# Shaping a minibinder to a P-II nitrogen regulator

How can one small protein suit a surface that mixes exposed hydrocarbon, charges of both signs and open backbone? That is the problem posed by this P-II family nitrogen regulator from Burkholderiales. Its nonpolar groups need covering, while any polar group buried along the way needs a partner.

The target sequence is MKEIKAVIGPQRLEGLYEVLRAVPGFPGMTVSRAEGYVGPSPQFKASIRDQITDHLPRVRLEMLVPDEVAEPLFEAVVKHVKAGAPGDSLVWMTEALRAAFVHKTV

The 72-residue starting binder is GERTYTYYDENGNLVEVDEELVPDADGILLIKVKEVYVLVSPDTAEVYDYEYDSNGNLISEYDYTARLRRQQ

Here is the predicted structure of the unmutated complex.
């Protein structure tokens, strides 16, 4: 199994969910609120956006997916956020050594 | 694509608008994401973030206050 993780702007979440739920095998995702701390800004940038360095509201999402759907789901996340400014969103994928869907047994 | 522009609002605040543009099925550029930064003081911006669907409908918005840090 693969774990796909992303950190995105909060405004992107609803649109991303619509794209992901259209991908066959999408198992759902967990979402949490986060604060992003930016790295050093280029000294020659003057835009208001590039001057925000205190904190940025972010959403972190995580999904645990079968190997066979991992690449389509990863590419869907990348495509959804790709048109944004560089460094606006992060997405990465890791190997899950063991995973289980845990139910209450009757 | 991206589009950025600035203006002053009715209170004299500098406003920056950053737009992420994507083509629709007919190749017409639509706003996917719009971010509005209102400079309310030398070190503070009010930020308004919007996302739109492929039909141009607003699907999400998120507002926050941000602190500014300028390198000397």
């Amino acid at each position: 199994m693969k774990e796909i993780k992303a950190v995105i702007g909060p405004q992107r979440l609803e649109g991303l969910y619509e794209v992901l739920r259209a991908v066959p095998g999408f198992p759902g995702m967990t979402v949490s609120r986060a604060e992003g701390y930016v790295g050093p800004s280029p000294q020659f940038k003057a835009s208001i956006r590039d001057q925000i360095t205190d904190h940025l509201p972010r959403v972190r999402l995580e999904m645990l997916v079968p190997d066979e759907v991992a690449e389509p789901l990863f590419e869907a996340v990348v495509k959804h956020v790709k048109a944004g400014a560089p460094g606006d969103s992060l997405v990465w994928m890791t190997e899950a050594l063991r995973a289980a869907f845990v139910h209450k047994t009757v | 694509g991206e589009r950025t522009y600035t203006y002053y609002d009715e209170n004299g605040n500098l406003v920056e608008v950053d737009e992420e543009l994507v083509p629709d099925a007919d190749g017409i550029l639509l706003i996917k994401v719009k971010e509005v930064y209102v400079l309310v003081s030398p070190d503070t911006a009010e930020v308004y973030d919007y996302e739109y669907d492929s039909n141009g409908n607003l699907i999400s918005e998120y507002d926050y206050t941000a602190r500014l840090r300028r390198q000397q």

Nothing here has been tested at the bench: structures and binding outcomes all come from a model. Each mutant is made from, and compared with, the best design so far, called the working design. Substituted positions always belong to the binder.

## The edge strand and its neighbors

What follows from E to D at position 35, S to D at position 60 and R to Q at position 67? E35 lies near the target's like-charged D88, S60 against its Q11 and E14, and R67 against its D54. The mutant comes out behind in the prediction, with no reliable placement on the target. Adding an acid beside target E14 and removing a base beside D54 could both hurt.

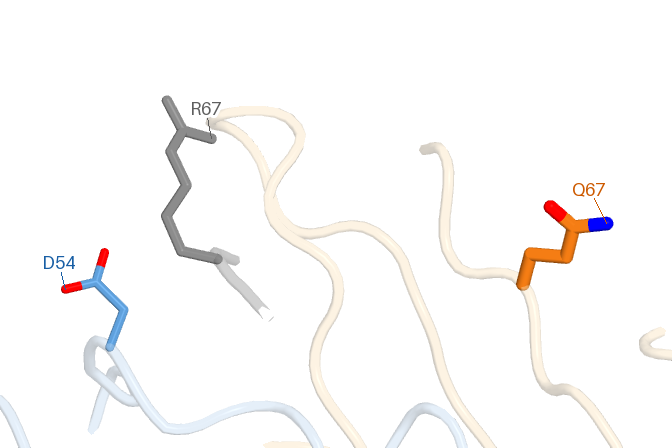
R to Q at position 67 by target D54, overlaid on the earlier pose, with the old side chain gray, the new orange and target residues blue. Here and below, any dashes link polar atoms that lie close in one sampled model; the discussion ignores those that don't recur across predictions.

How about E to V at position 2, V to R at position 33 and L to R at position 68? E2 hydrogen-bonds to the target's A85 backbone, V33 grazes its Q11 and R12, and L68 rests on its I48, Q51 and I52. The prediction puts this mutant behind, and its docking is uncertain. Arginine may suit neither the isoleucines nor the positive R12.

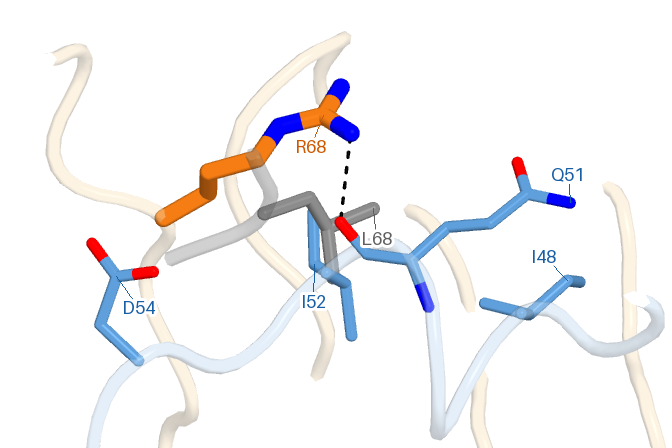
L to R at position 68, with target I48, Q51, I52 and D54.

Where do E to F at position 2, V to M at position 22 and R to K at position 67 lead? The old residues meet the target's A85 backbone, A83 (faintly) and D54, respectively. The prediction is about level, so the working design stays. F2 skims A85, M22 finds no lasting partner, and K67 bonds backbone to backbone with target T53. The hydrogen bond from E2 seems dispensable.

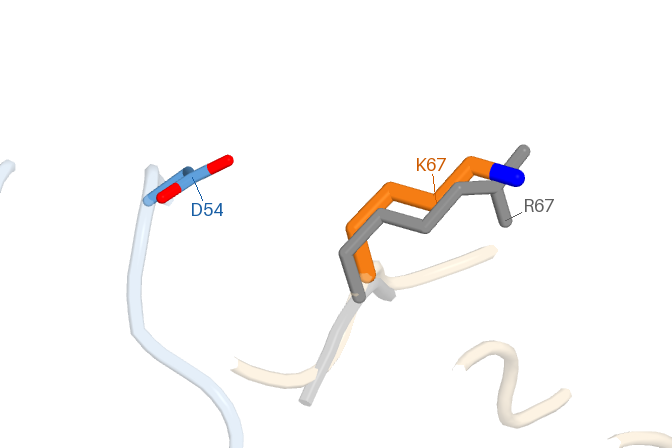
R to K at position 67, with target D54.

What happens with E to Q at position 16, A to Y at position 45 and Y to V at position 64? E16 lies on the target's S47 and I48, bonding to the I48 backbone; A45 brushes I48, and Y64 covers target L56 and P57. This mutant falls behind in the prediction and has no dependable pose. Valine may be too short to replace the ring.

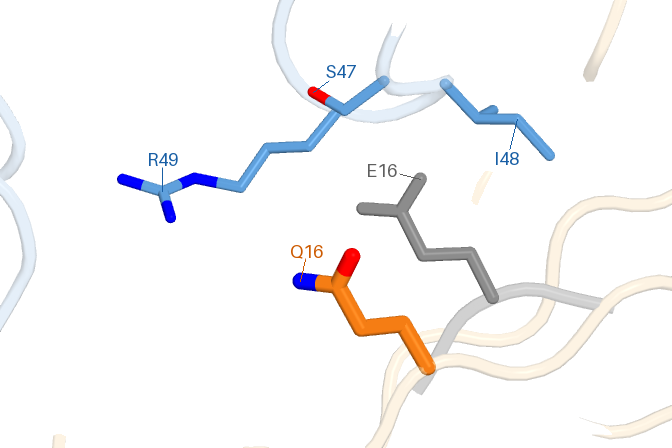
E to Q at position 16 on the earlier pose, with target S47, I48 and R49.

## Around the target's Q11, R12 and I48

What comes of E to Q at position 20, V to N at position 33 and E to V at position 51? E20 forms a salt bridge with the target's R12 and touches A83; V33 grazes Q11 and R12. E51 contacts both of those and hydrogen-bonds to target H80 and the G15 backbone. The mutant comes out far ahead in the prediction and becomes the working design.

The pose shifts. N33 hydrogen-bonds to the target's R12 and A83 backbone, V51 rests on Q11, and Q20 skims A83 and A85. Binder R69 gains a salt bridge with target D54. An amide may serve this polar patch better than valine, though the credit cannot be divided among the substitutions.

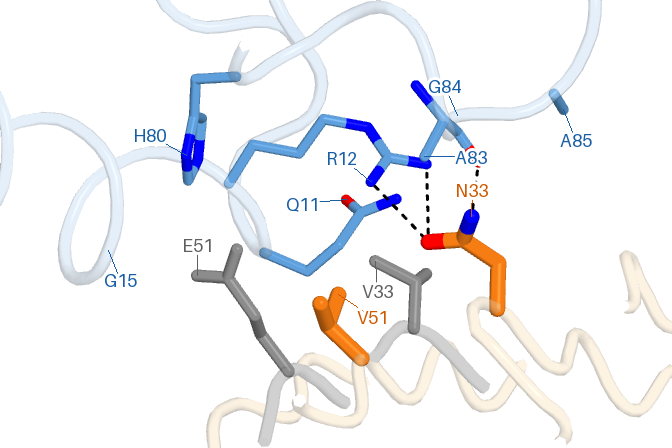
E to V at position 51 and V to N at position 33, with target Q11, R12, H80 and A83.

What is the effect of N to R at position 33, Y to F at position 37 and T to R at position 65? N33 holds the bonds just described, Y37 covers the target's I48, R49 and I52, and T65 has no regular partner. The result is far behind in the prediction, without a trustworthy pose. Arginine near target R12 is again suspect, although the missing tyrosine hydroxyl may also matter.

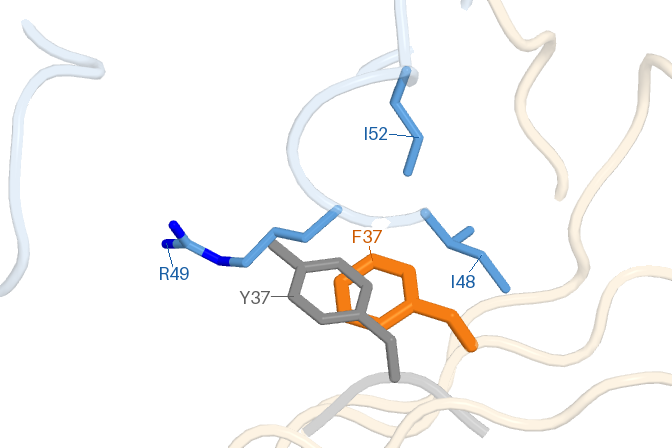
Y to F at position 37, with target I48, R49 and I52.

How does the binder take E to Q at position 2, L to F at position 68 and Q to D at position 72? E2 now lacks a stable contact, L68 sits on the target's I48 and Q51, and Q72 brushes its S41. In the prediction it drops far behind. F68 touches Q51 and I52 but leaves I48, and binder N33 and R69 lose bonds to the target backbone. The ring may be unseating the binder's tail.

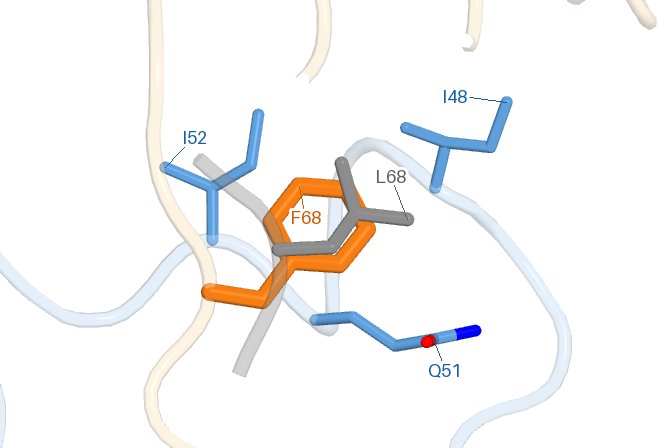
L to F at position 68, with target I48, Q51 and I52.

And D to N at position 24, D to L at position 49 and V to E at position 51? D24 makes no consistent contact, while D49 and V51 both touch the target's Q11. This mutant moves far ahead in the prediction and is the new working design.

L49 covers target P10 as well as Q11, plausibly because leucine suits a proline ring better than an acid does. The restored E51 forms a salt bridge with target R12 and a hydrogen bond with H80. Binder N33 switches from R12 to Q11, and N24 has no steady partner. Since the earlier gain came with E51 removed, its value may depend on its neighbors.

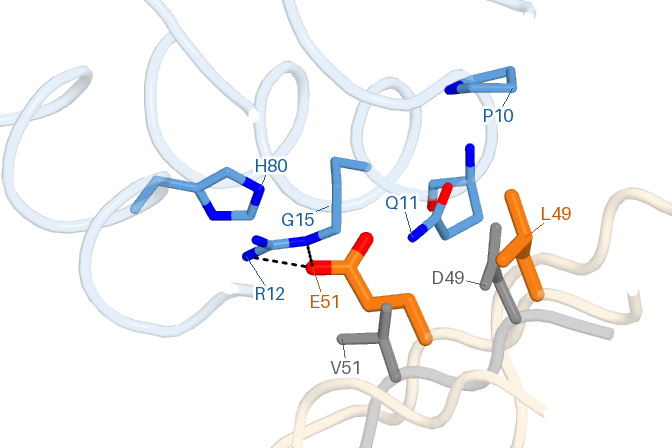
V to E at position 51 and D to L at position 49, with target P10, Q11, R12 and H80.

## The flanking loops

What results from D to E at position 18, Q to E at position 20 and V to I at position 47? D18 grazes the target's R49 and V47 its I52, while Q20 lies on G84 and A85, bonding to the A85 backbone. The prediction leaves this mutant far behind. E18 and E20 form salt bridges with target R49 and R12, and I47 presses on I52. However, the A85 bond and binder R69's bridge to D54 disappear, so the new ion pairs may not repay what they displace.

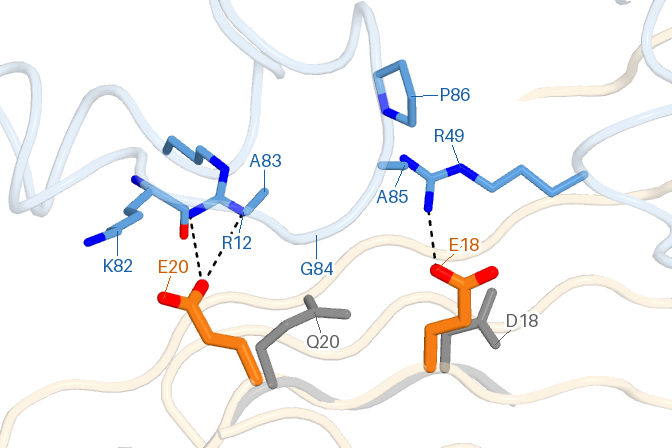
Q to E at position 20 and D to E at position 18, with target R12, R49, G84 and A85.

What about E to Q at position 35, Y to L at position 64 and Q to F at position 71? These sit by the target's D88, P57 and F44, respectively. Far behind is where the prediction places this one. The like-charge pairing is relieved, and L64 and F71 keep the old partners, but binder N33 loses its bond to Q11 and R69 its bridge to D54. Those indirect losses may outweigh the relief.

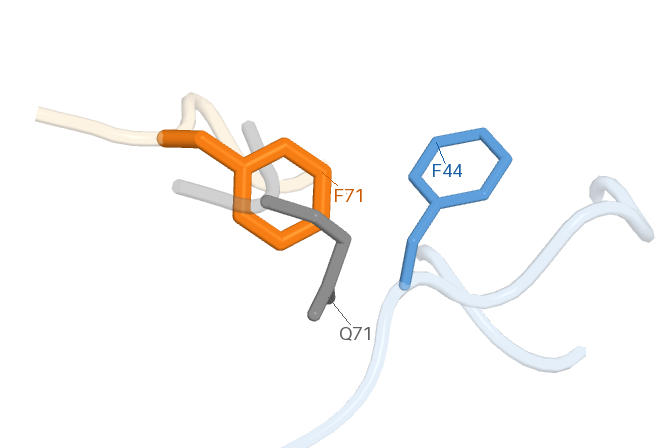
Q to F at position 71 by target F44, with the old binder laid onto the new pose.

How do E to D at position 16, Y to F at position 64 and A to G at position 66 fare? E16 bonds to the target's I48 backbone, Y64 lies on its P57 and A66 on its I52. The mutant lands far behind in the prediction, with no settled pose. Each substitution trims a contacting residue, perhaps costing reach, and glycine may loosen the strand.

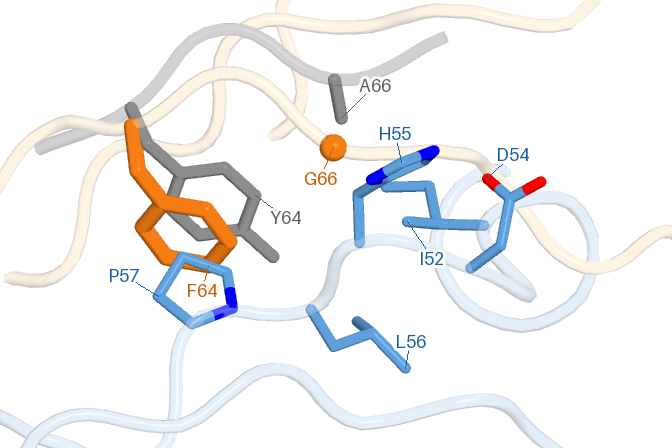
Y to F at position 64 and A to G at position 66 on the earlier pose, with target I52, L56 and P57.

## The target's P10 to G15 and its surroundings

What happens after E to Y at position 2, L to S at position 49 and R to E at position 67? E2 now touches the target's P86, L49 covers P10 and Q11, and R67 skims Q51 and I52. The prediction has this mutant trailing far behind. S49 keeps Q11 but gives up P10, and binder Q20 loses A85. Serine is probably too small and polar to cover the proline.

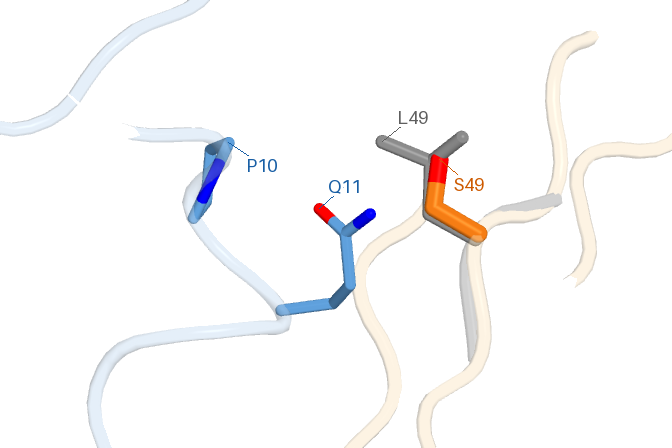
L to S at position 49, with target P10 and Q11.

Where does the binder stand with D to I at position 18, L to Q at position 39 and E to P at position 51? D18 and L39 lightly touch the target's R49 and I48, while E51 pairs with R12 and H80. It comes out far behind in the prediction. I18 leans on R49, but P51 retains only Q11, and binder Q20 leaves G84 and A85. Valine was tolerated at 51, so proline's disruption of a strand may matter beyond the lost charge.

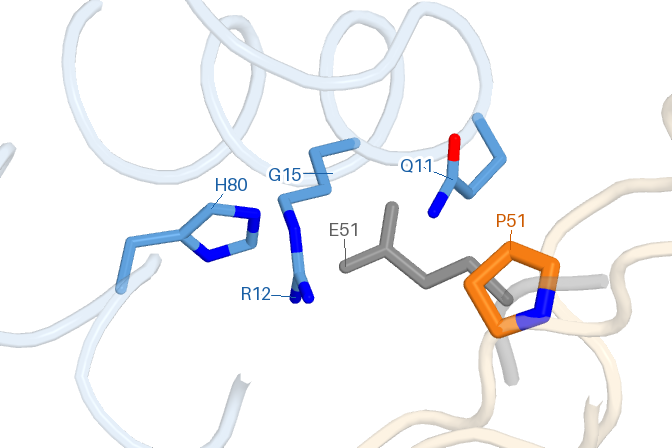
E to P at position 51, with target Q11, R12, G15 and H80.

What do S to W at position 60, Y to I at position 64 and L to Y at position 68 bring? S60 bonds to the target's Q11 backbone and touches E14; Y64 rests on P57, and L68 on I48 and Q51. This mutant finishes far behind in the prediction and cannot be placed with confidence. Large rings may crowd spaces that serine and leucine fit.

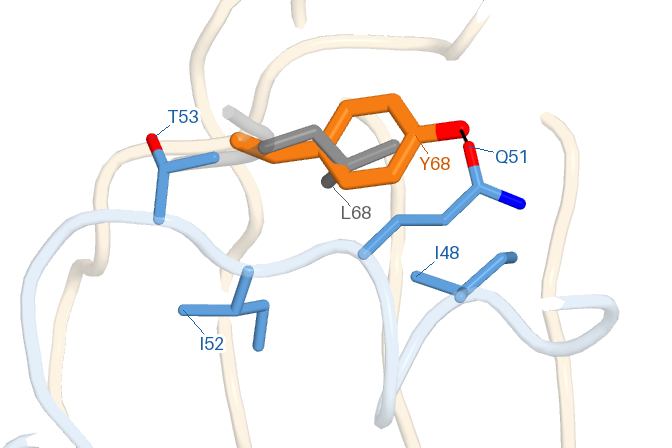
L to Y at position 68, with target I48, Q51, I52 and T53.

Next, what of E to Q at position 51, I to F at position 59 and Y to L at position 62? E51 pairs with the target's R12 and H80, I59 brushes E14 and G15, and Y62 spans P10 and P57. The prediction sets the mutant far behind, its pose unresolved. Glutamine cannot form the salt bridge, and leucine may not span both prolines.

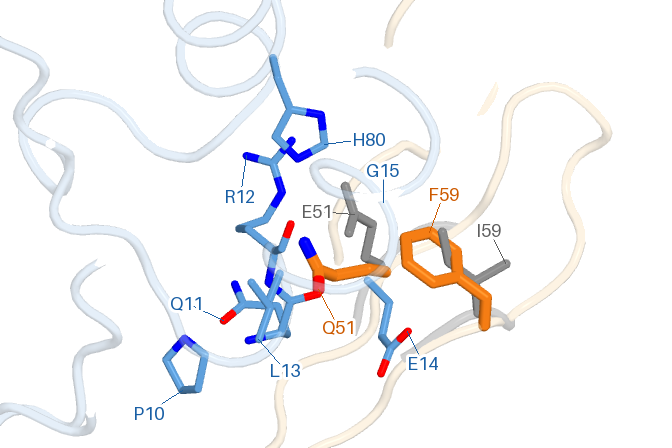
E to Q at position 51 and I to F at position 59 on the earlier pose, with target R12, E14, G15 and H80.

## Across the binder's sheet

What follows E to D at position 16, V to Y at position 22 and L to P at position 49? The old residues contact the target's S47 and I48, its A83, and its P10 and Q11, respectively. With no convincing pose, the mutant ends far behind in the prediction. Aspartate may fall short of the I48 backbone, and proline may distort the strand.

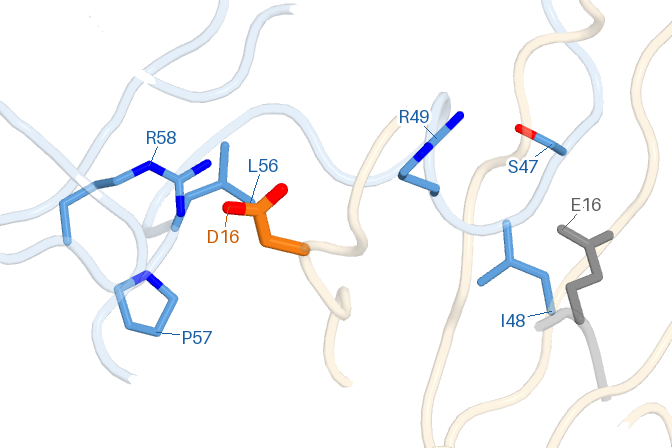
E to D at position 16 on the earlier pose, with target S47, I48 and R49.

How do Q to L at position 20, L to K at position 49 and I to L at position 59 play out? Q20 bonds to the target's A85 backbone, L49 covers P10 and Q11, and I59 grazes E14 and G15. Together they fall far behind in the prediction. L59 settles on E14, but L20 touches only A83, and K49 leaves P10 and nears the target's positive R58. A lost hydrogen bond and charge repulsion are plausible costs.

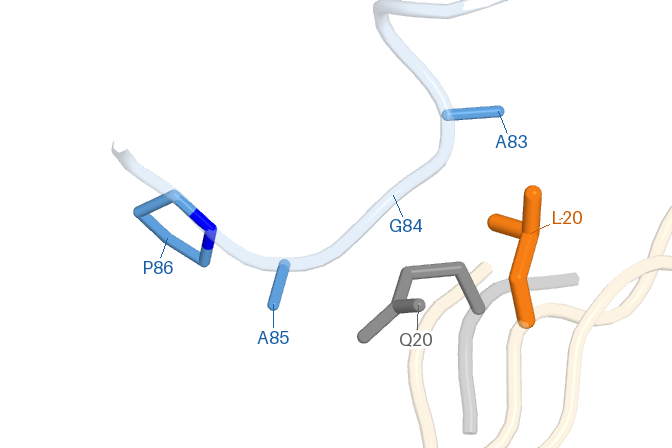
Q to L at position 20, with target A83, G84, A85 and P86.

What is the outcome of N to I at position 33, E to D at position 51 and R to I at position 67? N33 bonds to the target's Q11, E51 to its R12 and H80, and R67 skims Q51 and I52. The mutant is far behind in the prediction, with doubtful docking. Isoleucine cannot replace the amide's bond, and aspartate may not reach both of E51's partners.

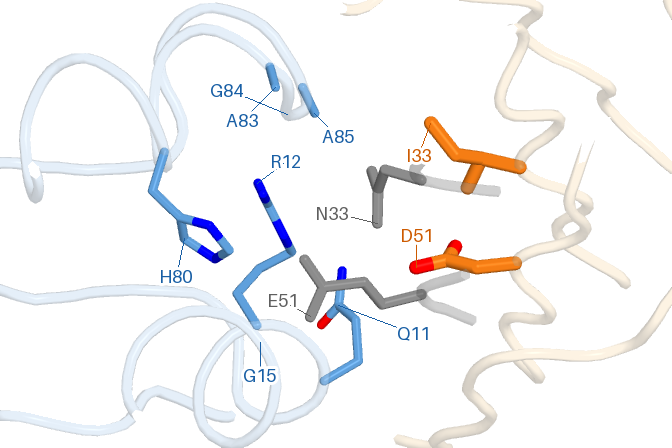
E to D at position 51 and N to I at position 33 on the earlier pose, with target Q11, R12 and H80.

What becomes of E to L at position 16, Y to E at position 37 and Y to W at position 64? E16 and Y37 both meet the target's I48, Y37 also covers R49 and I52, and Y64 lies on P57. The prediction ranks this mutant far behind and yields no firm pose. The substitutions likely remove a backbone bond and put charge against nonpolar side chains.

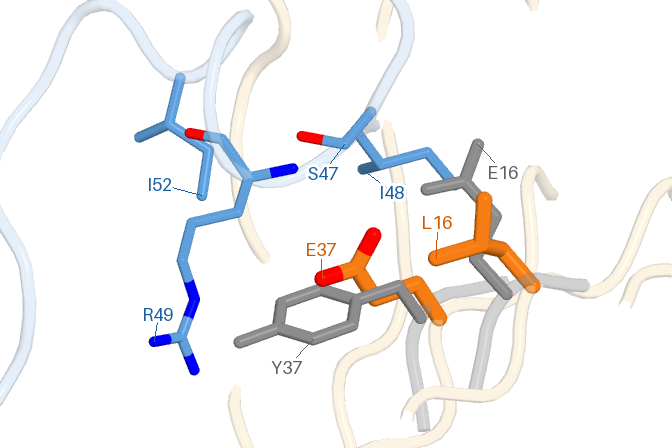
Y to E at position 37 and E to L at position 16, with target S47, I48, R49 and I52.

## What the target asks of a binder

The best design carries Q20, N24, N33 and L49, with the original E51 restored. It comes out far ahead of the start in the prediction, with a confidently modelled interface.

Its sequence is GERTYTYYDENGNLVEVDEQLVPNADGILLIKNKEVYVLVSPDTAEVYLYEYDSNGNLISEYDYTARLRRQQ

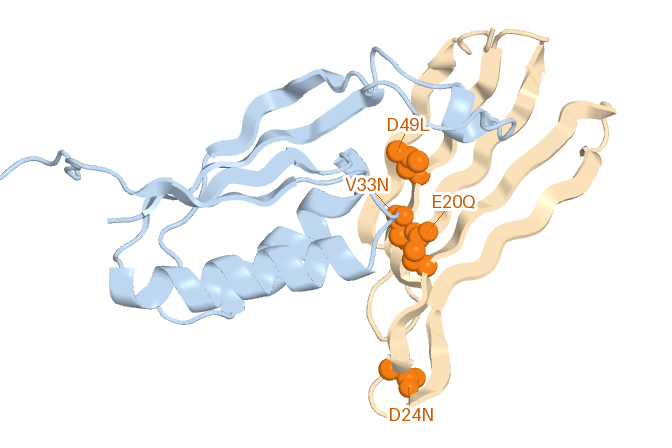
The final complex, with the target pale blue, the binder pale orange and side chains that differ from the start as orange spheres.

Because substitutions came in groups, each preference is an inference. The predictions favor nonpolar cover for the target's prolines, supplied by binder L49, Y62 and Y64, and for its I48 and I52, supplied by L14, Y37, A66 and L68. Between these patches and around them, they favor well-placed polar groups: neutral amides at 20 and 33 for the target's A85 backbone and Q11, a small serine at 60, and full-length glutamates at 16 for the I48 backbone and, in this setting, at 51 for R12 and H80. Binder R69 ties the tail to target Q51 and D54.

They disfavor proline in the contacting strands, arginine at 33, charged or small polar residues at 49, bulky replacements at 60 and 68, any tested substitute for Y64, and new salt bridges that come at the expense of existing bonds.